# Fitting a minibinder to a Panacea domain

A phenylalanine on a helix of the target, an antitoxin SocA-like Panacea domain-containing protein, sits at the heart of the site where this 63-residue minibinder is modelled.

Target sequence: MREIADMIIQRANQTDTPVTNLQLQKVMYFLLAFMTNGADGQYKERARRIFEEGNLQAWPYGPVDKATYEKYKKFKDKPIIDENIDVYNIEIDDTLRGWIDELLKINVFNLVRLSHTHDFWKKNEQNIRNGMRPNYSFEDLEGIV

Starting binder: SKEEHLAMKQKSLKKAQALVAEGKAEGNSPTERDFVHLYKMLANLFKGQVKQLEEEIAAEAAQ

Structures and outcomes alike are computed, with a prediction model's interface score standing in for any experiment. Each round mutates the parent, the best binder so far, and is compared with it.

## Round 1

Q: In binder helix 1, A16 grazes target V145. In helix 2, D34 rests against target I106 and N110, hydrogen-bonding to N110 and the N107 backbone. What does A16V+D34N do?

A: It ranks far worse, and no reliable complex is predicted. Losing the aspartate's charge may weaken its hydrogen bonds, but either mutation could be responsible.

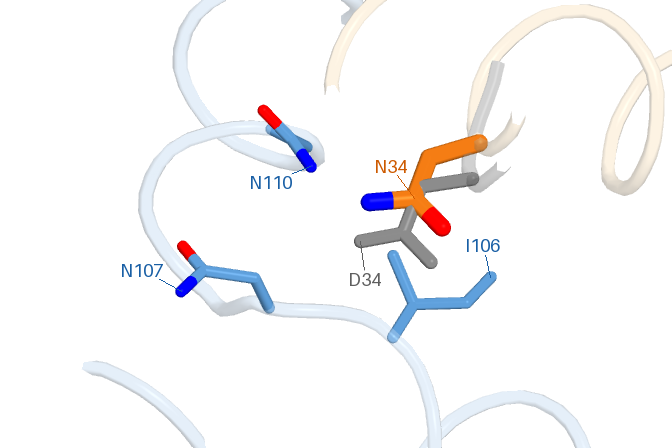
D34N, with the old side chain gray, the new one orange, and target I106, N107 and N110 blue. Each close-up shows one of several predicted models, with close polar atoms joined by dashes; the description keeps to bonds found in a majority of the models.

## Round 2

Q: In binder helix 2, H37 hydrogen-bonds to target E102 and touches I106, while L45 lies against target F34 and W99. How does H37N+L45W fare?

A: The pair is far inferior by the score, leaving the binder's placement uncertain. Asparagine may fall short of E102, and tryptophan may crowd the aromatic patch.

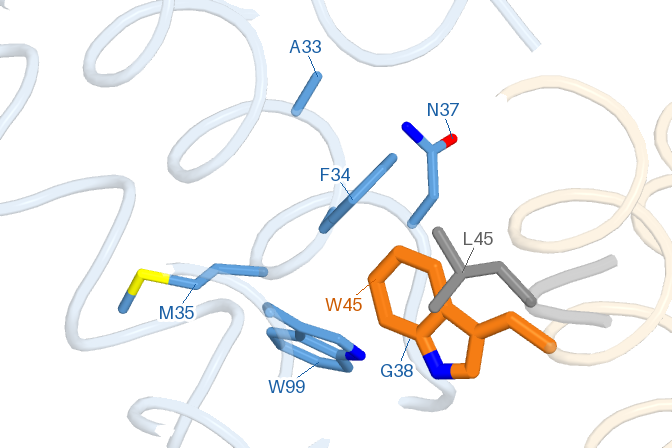
L45W near target F34, N37, G38 and W99.

## Round 3

Q: Binder L19, in helix 1, brushes target V145, and M41, in helix 2, meets target F34 and E102. What follows from L19I+M41L?

A: The ranking is about the same, so the parent stays. I19 makes no lasting contact, and L41 keeps only target F34, which suggests that another hydrophobic side chain can serve here.

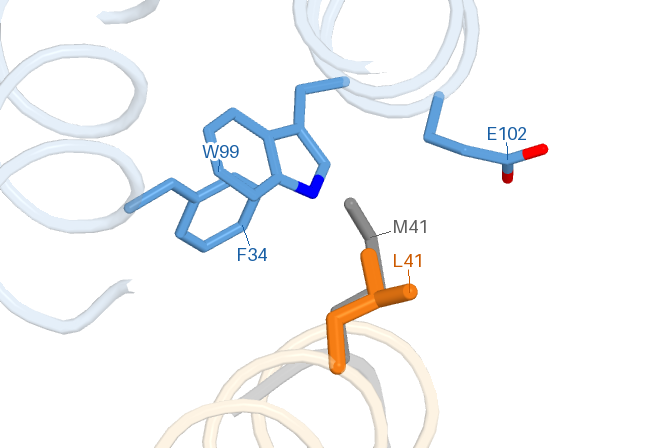
M41L beside target F34, W99 and E102.

## Round 4

Q: What happens when L45E puts a charge where the binder's leucine meets target F34 and W99?

A: The variant ranks about level with the parent and is not kept. E45 still touches both rings, reaches target G38 and hydrogen-bonds to the A39 backbone. Its methylene groups probably stand in for leucine while the charged tip finds a polar partner.

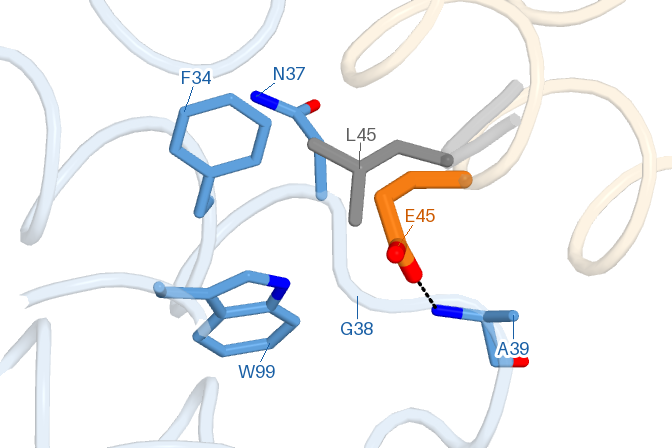
L45E among target F34, G38, A39 and W99.

## Round 5

Q: Binder P30, in helix 2, only skims target N110. Does P30N matter?

A: The score hardly moves, and the parent is retained. Asparagine makes the same glancing contact, so this position seems peripheral.

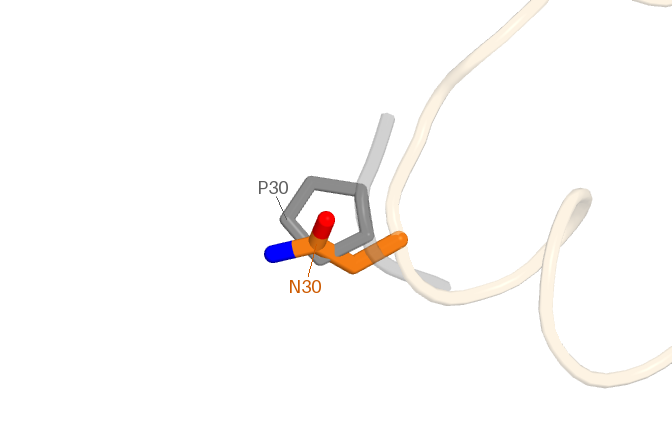
P30N, with no target residue near enough to draw.

## Round 6

Q: Binder F46, in helix 2, leans on target N37 and V145. How does F46E rank?

A: Far worse, with no dependable arrangement of the two chains. Glutamate probably cannot replace the ring's broad packing surface, and burying its charge would be costly.

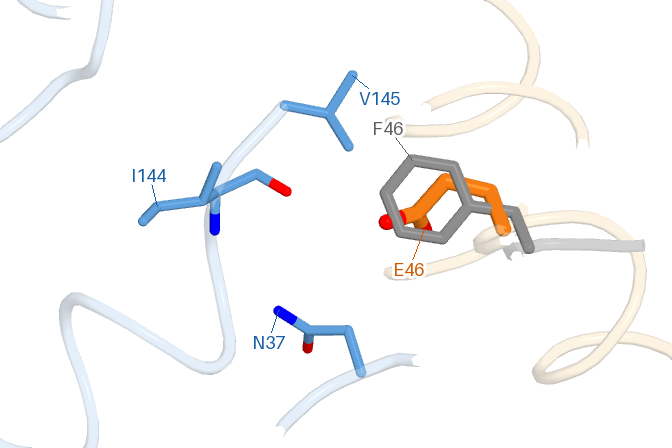
F46E near target N37, I144 and V145.

## Round 7

Q: Binder Q52, late in helix 2, hydrogen-bonds to the backbone of target A39. What is the effect of Q52A?

A: Predicted binding is essentially unchanged, and glutamine stays. Alanine has no steady partner, and binder K15 loses its hydrogen bond to the target V145 backbone. Both bonds appear dispensable.

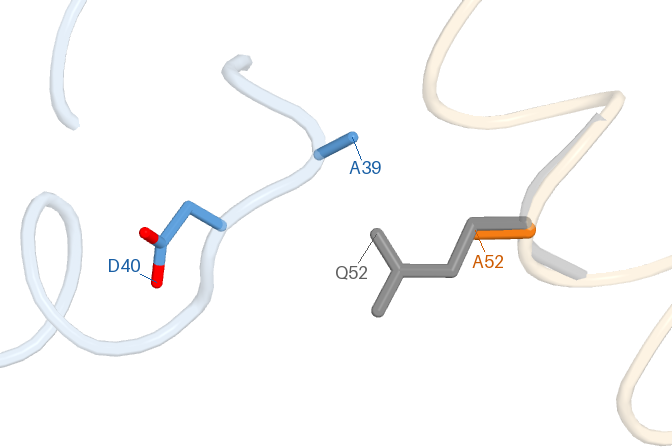
Q52A beside target A39 and D40.

## Round 8

Q: L45D places aspartate where the binder's leucine contacts target F34 and W99. How does it compare with the parent?

A: It is predicted to bind far worse, and the model cannot place it with confidence. One methylene shorter than the tolerated glutamate, aspartate likely holds its charge too near the rings. It also favors helices less.

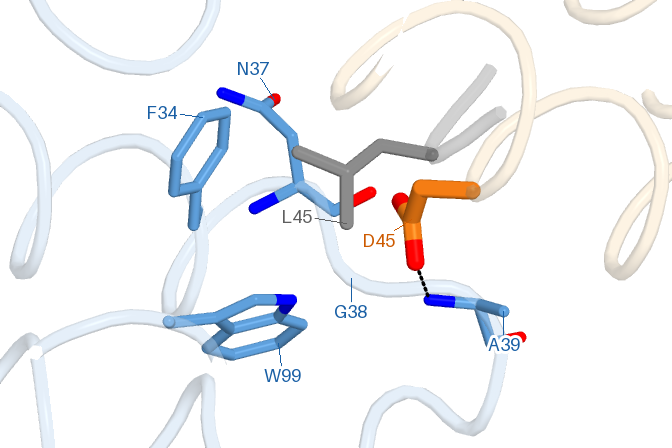
L45D among target F34, G38, A39 and W99.

## Round 9

Q: What does L45W do alone, replacing the binder leucine that faces target F34 and W99?

A: It ranks worse, again without a trustworthy complex. The indole may be too bulky. The drop is larger in round 2, suggesting that H37N carries a cost there too.

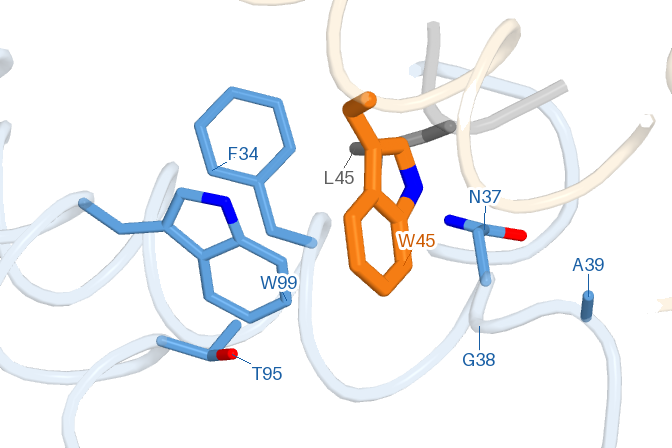
L45W near target F34, N37, T95 and W99.

## Round 10

Q: Binder L38, in helix 2, nestles among target F30, F34, I106 and L114. What comes of L38Y?

A: It is far superior by the score and becomes the parent. Y38 gives up target I106 but keeps F30, F34 and L114, adding hydrogen bonds to H118 and the I144 backbone. Nearby, binder M41 gains target L103. Tyrosine plausibly suits this pocket because its ring fills hydrophobic space while its hydroxyl can reach polar groups.

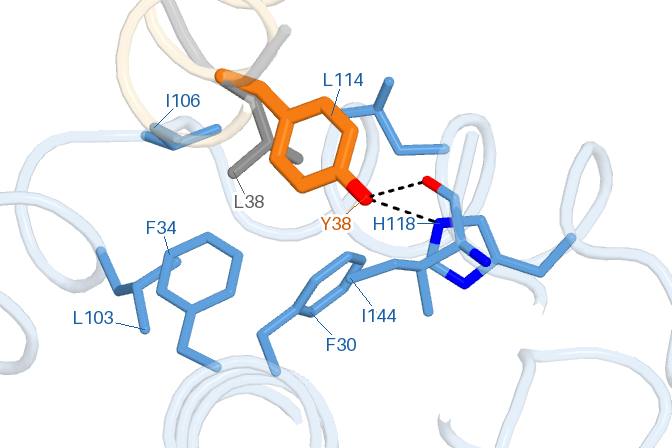
L38Y among target F30, F34, L114, H118 and I144.

## Round 11

Q: Binder D34 contacts target I106 and hydrogen-bonds to N110 and the N107 backbone. How does D34I fare?

A: The variant ranks far worse, and its position on the target is unresolved. Isoleucine's side chain cannot hydrogen-bond, and any packing against I106 apparently fails to compensate.

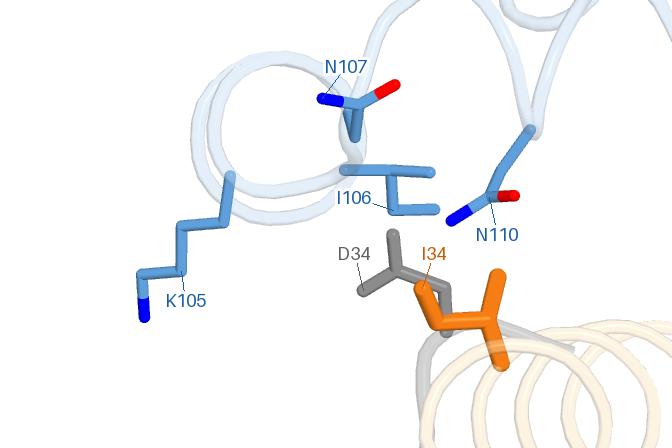
D34I beside target I106, N107 and N110.

## Round 12

Q: Binder Q49, in helix 2, lies along target N37, G38 and A39, hydrogen-bonding to the backbone of the first two. What does Q49R do?

A: It is predicted to bind better and is carried forward. R49 touches just target G38, while binder F46 gains contact with target N37 and I144. The benefit may be indirect, since the arginine's own contacts do not explain it.

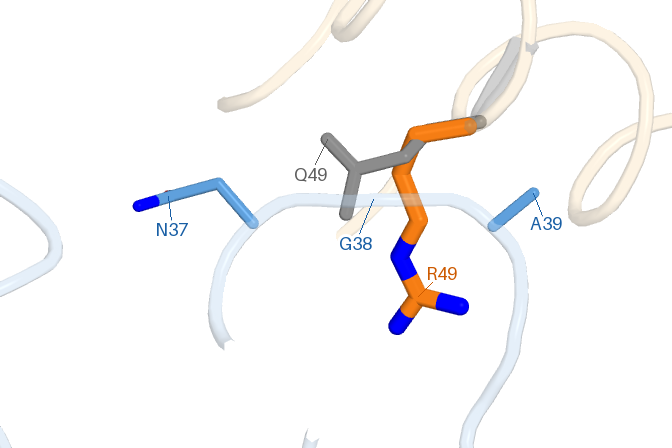
Q49R alongside target N37, G38 and A39.

## Round 13

Q: Binder H5, in helix 1, has no stable target contact, while L45 now touches target F34, N37, G38 and W99. How does H5E+L45V rank?

A: Better, so both mutations enter the parent. E5 finds no steady partner, and V45 keeps target F34, N37 and W99. Binder M8 gains target E142, and binder K9 packs against target N37 and G143, although binder Y38 loses its hydrogen bonds. The smaller valine may let the helices settle differently, but neither mutation can be credited alone.

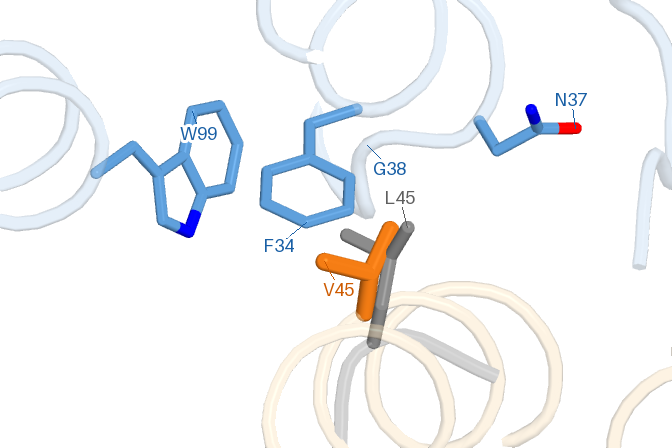
L45V among target F34, N37, G38 and W99.

## Round 14

Q: Binder Q52 now rests on target A39. What is the result of Q52W?

A: The mutant is inferior by the score. Tryptophan still touches only A39. Despite some gains elsewhere, binder M8, K9 and S12 lose interactions with target E142 and G143, so the large ring may shift the binder at helix 1's expense.

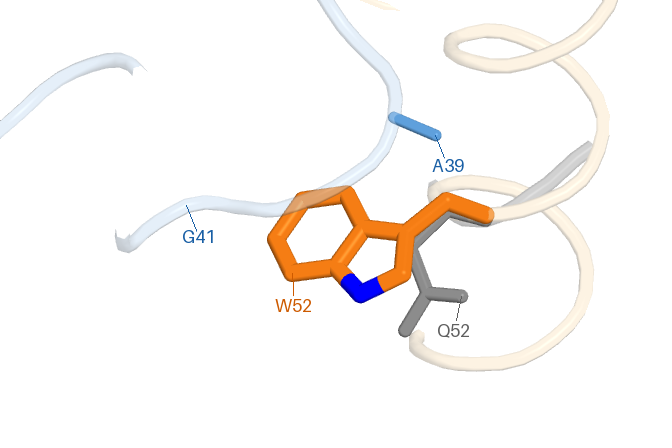
Q52W near target A39 and G41.

## Round 15

Q: Binder A16 makes only faint contact with target V145. What does A16L change?

A: The design ranks worse. Leucine does pack against V145, but binder M8 leaves target E142, and binder K9 and S12 lose interactions with target G143. The added bulk may lever helix 1 away from that part of the loop.

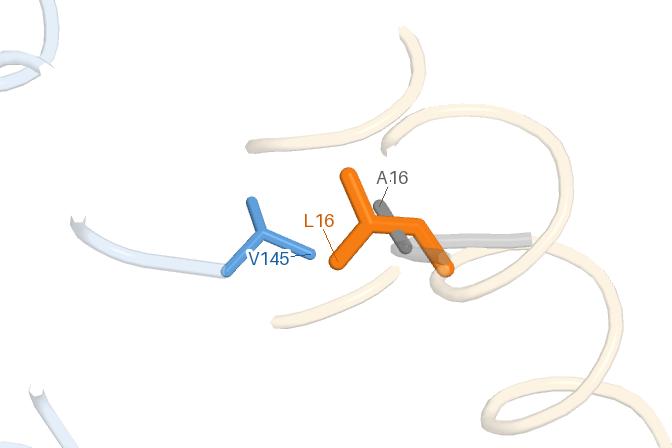
A16L beside target V145.

## Round 16

Q: How does Q52K fare, with lysine replacing the binder glutamine that touches target A39?

A: It roughly ties with the parent, which stays. Lysine keeps the A39 contact, and its charge appears to find no new partner.

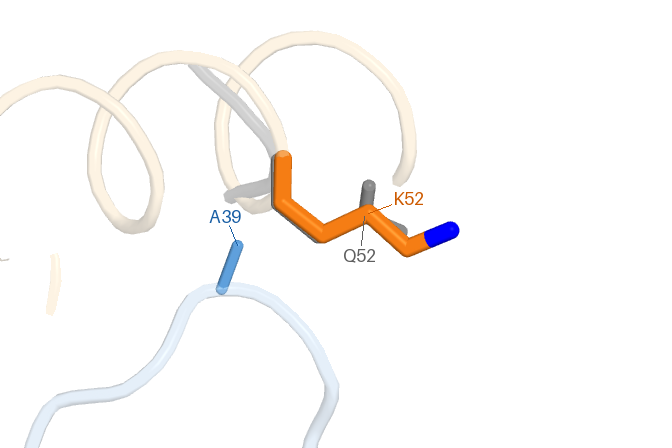
Q52K beside target A39.

## Round 17

Q: Binder D34 hydrogen-bonds to target N107 and N110. Binder R49 now lies on target G38 and A39, bonding to the latter's backbone. What does D34W+R49Q do?

A: Predicted binding is far worse, and no convincing complex emerges. Both mutations may contribute, since tryptophan removes the carboxylate and glutamine reverses an earlier gain.

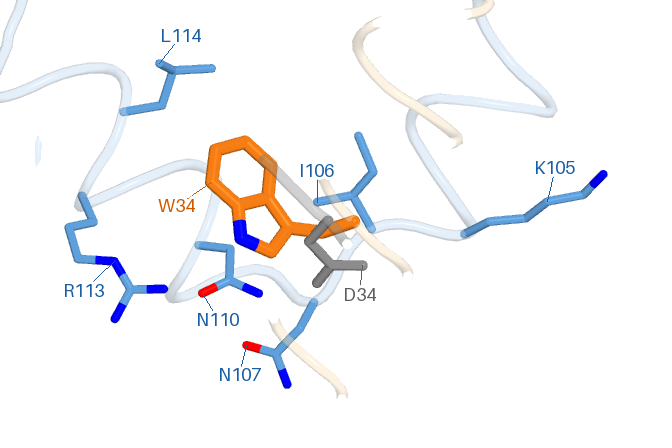
D34W near target I106, N107, N110 and R113.

## Round 18

Q: Binder V45 sits against target F34, N37 and W99. What follows from V45S?

A: Serine is inferior to valine by the score. Of those partners it retains only F34, probably because it offers too little nonpolar surface to cover the patch.

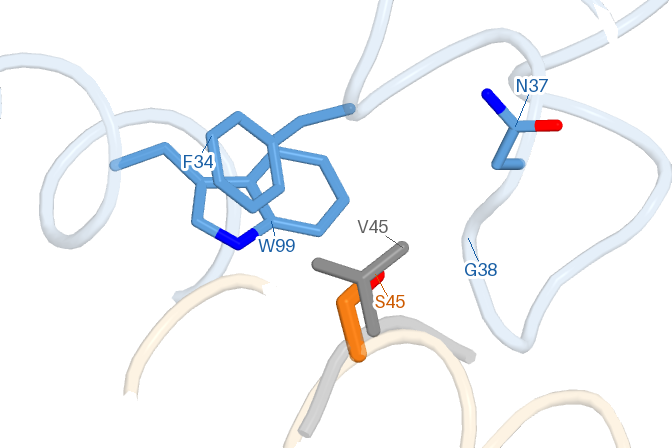
V45S among target F34, N37, G38 and W99.

## Round 19

Q: Q52R puts arginine where the binder's glutamine meets target A39. How does it rank?

A: About the same, so the parent stands. Arginine also rests on A39, consistent with an edge position that accepts flexible side chains.

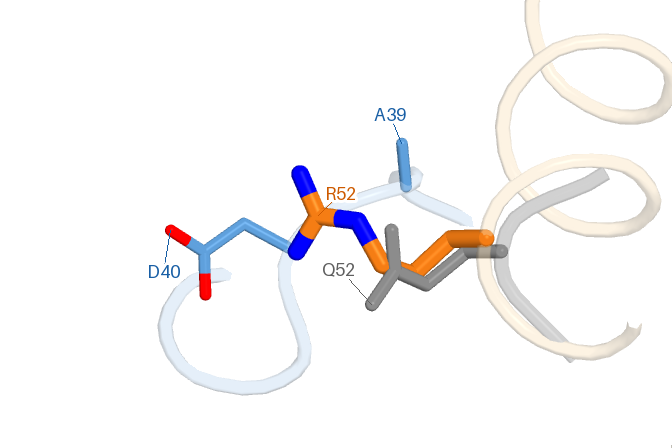
Q52R near target A39 and D40.

## What the target wants

The best design comes from round 13, carries H5E+L38Y+L45V+Q49R, and ranks far better than the start, with a confidently predicted interface.

Final binder: SKEEELAMKQKSLKKAQALVAEGKAEGNSPTERDFVHYYKMLANVFKGRVKQLEEEIAAEAAQ

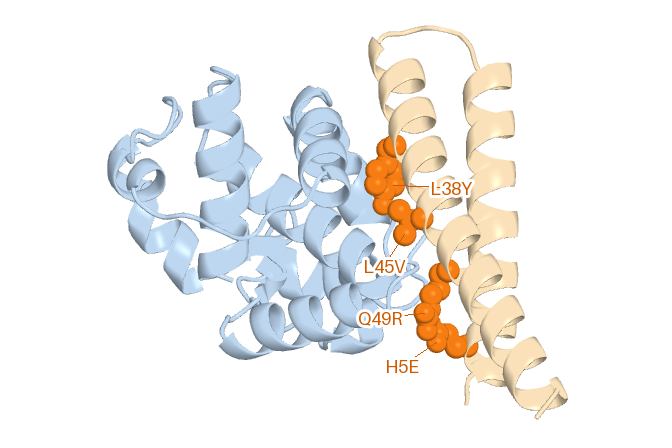
The final complex, with the target pale blue, the binder pale orange, and side chains that differ from the start as orange spheres.

The predictions favor a hydrophobic face on binder helix 2 covering target F34 and its neighbors. On that face they prefer tyrosine to leucine at 38, accept methionine or leucine at 41, and favor phenylalanine over glutamate at 46. Binder position 45 appears to need moderate bulk with some nonpolar surface: valine, leucine and even glutamate serve, whereas aspartate, serine and tryptophan rank worse.

Around this core, the predictions favor a binder with aspartate at 34 for hydrogen bonds to target N107 and N110, arginine at 49 by the target's G38 and A39, and probably histidine at 37 facing target E102. Binder positions 19, 30 and 52 are more forgiving. Even so, the models argue against tryptophan at 52 and leucine at 16, both of which cost helix 1 contacts with the target's C-terminal loop.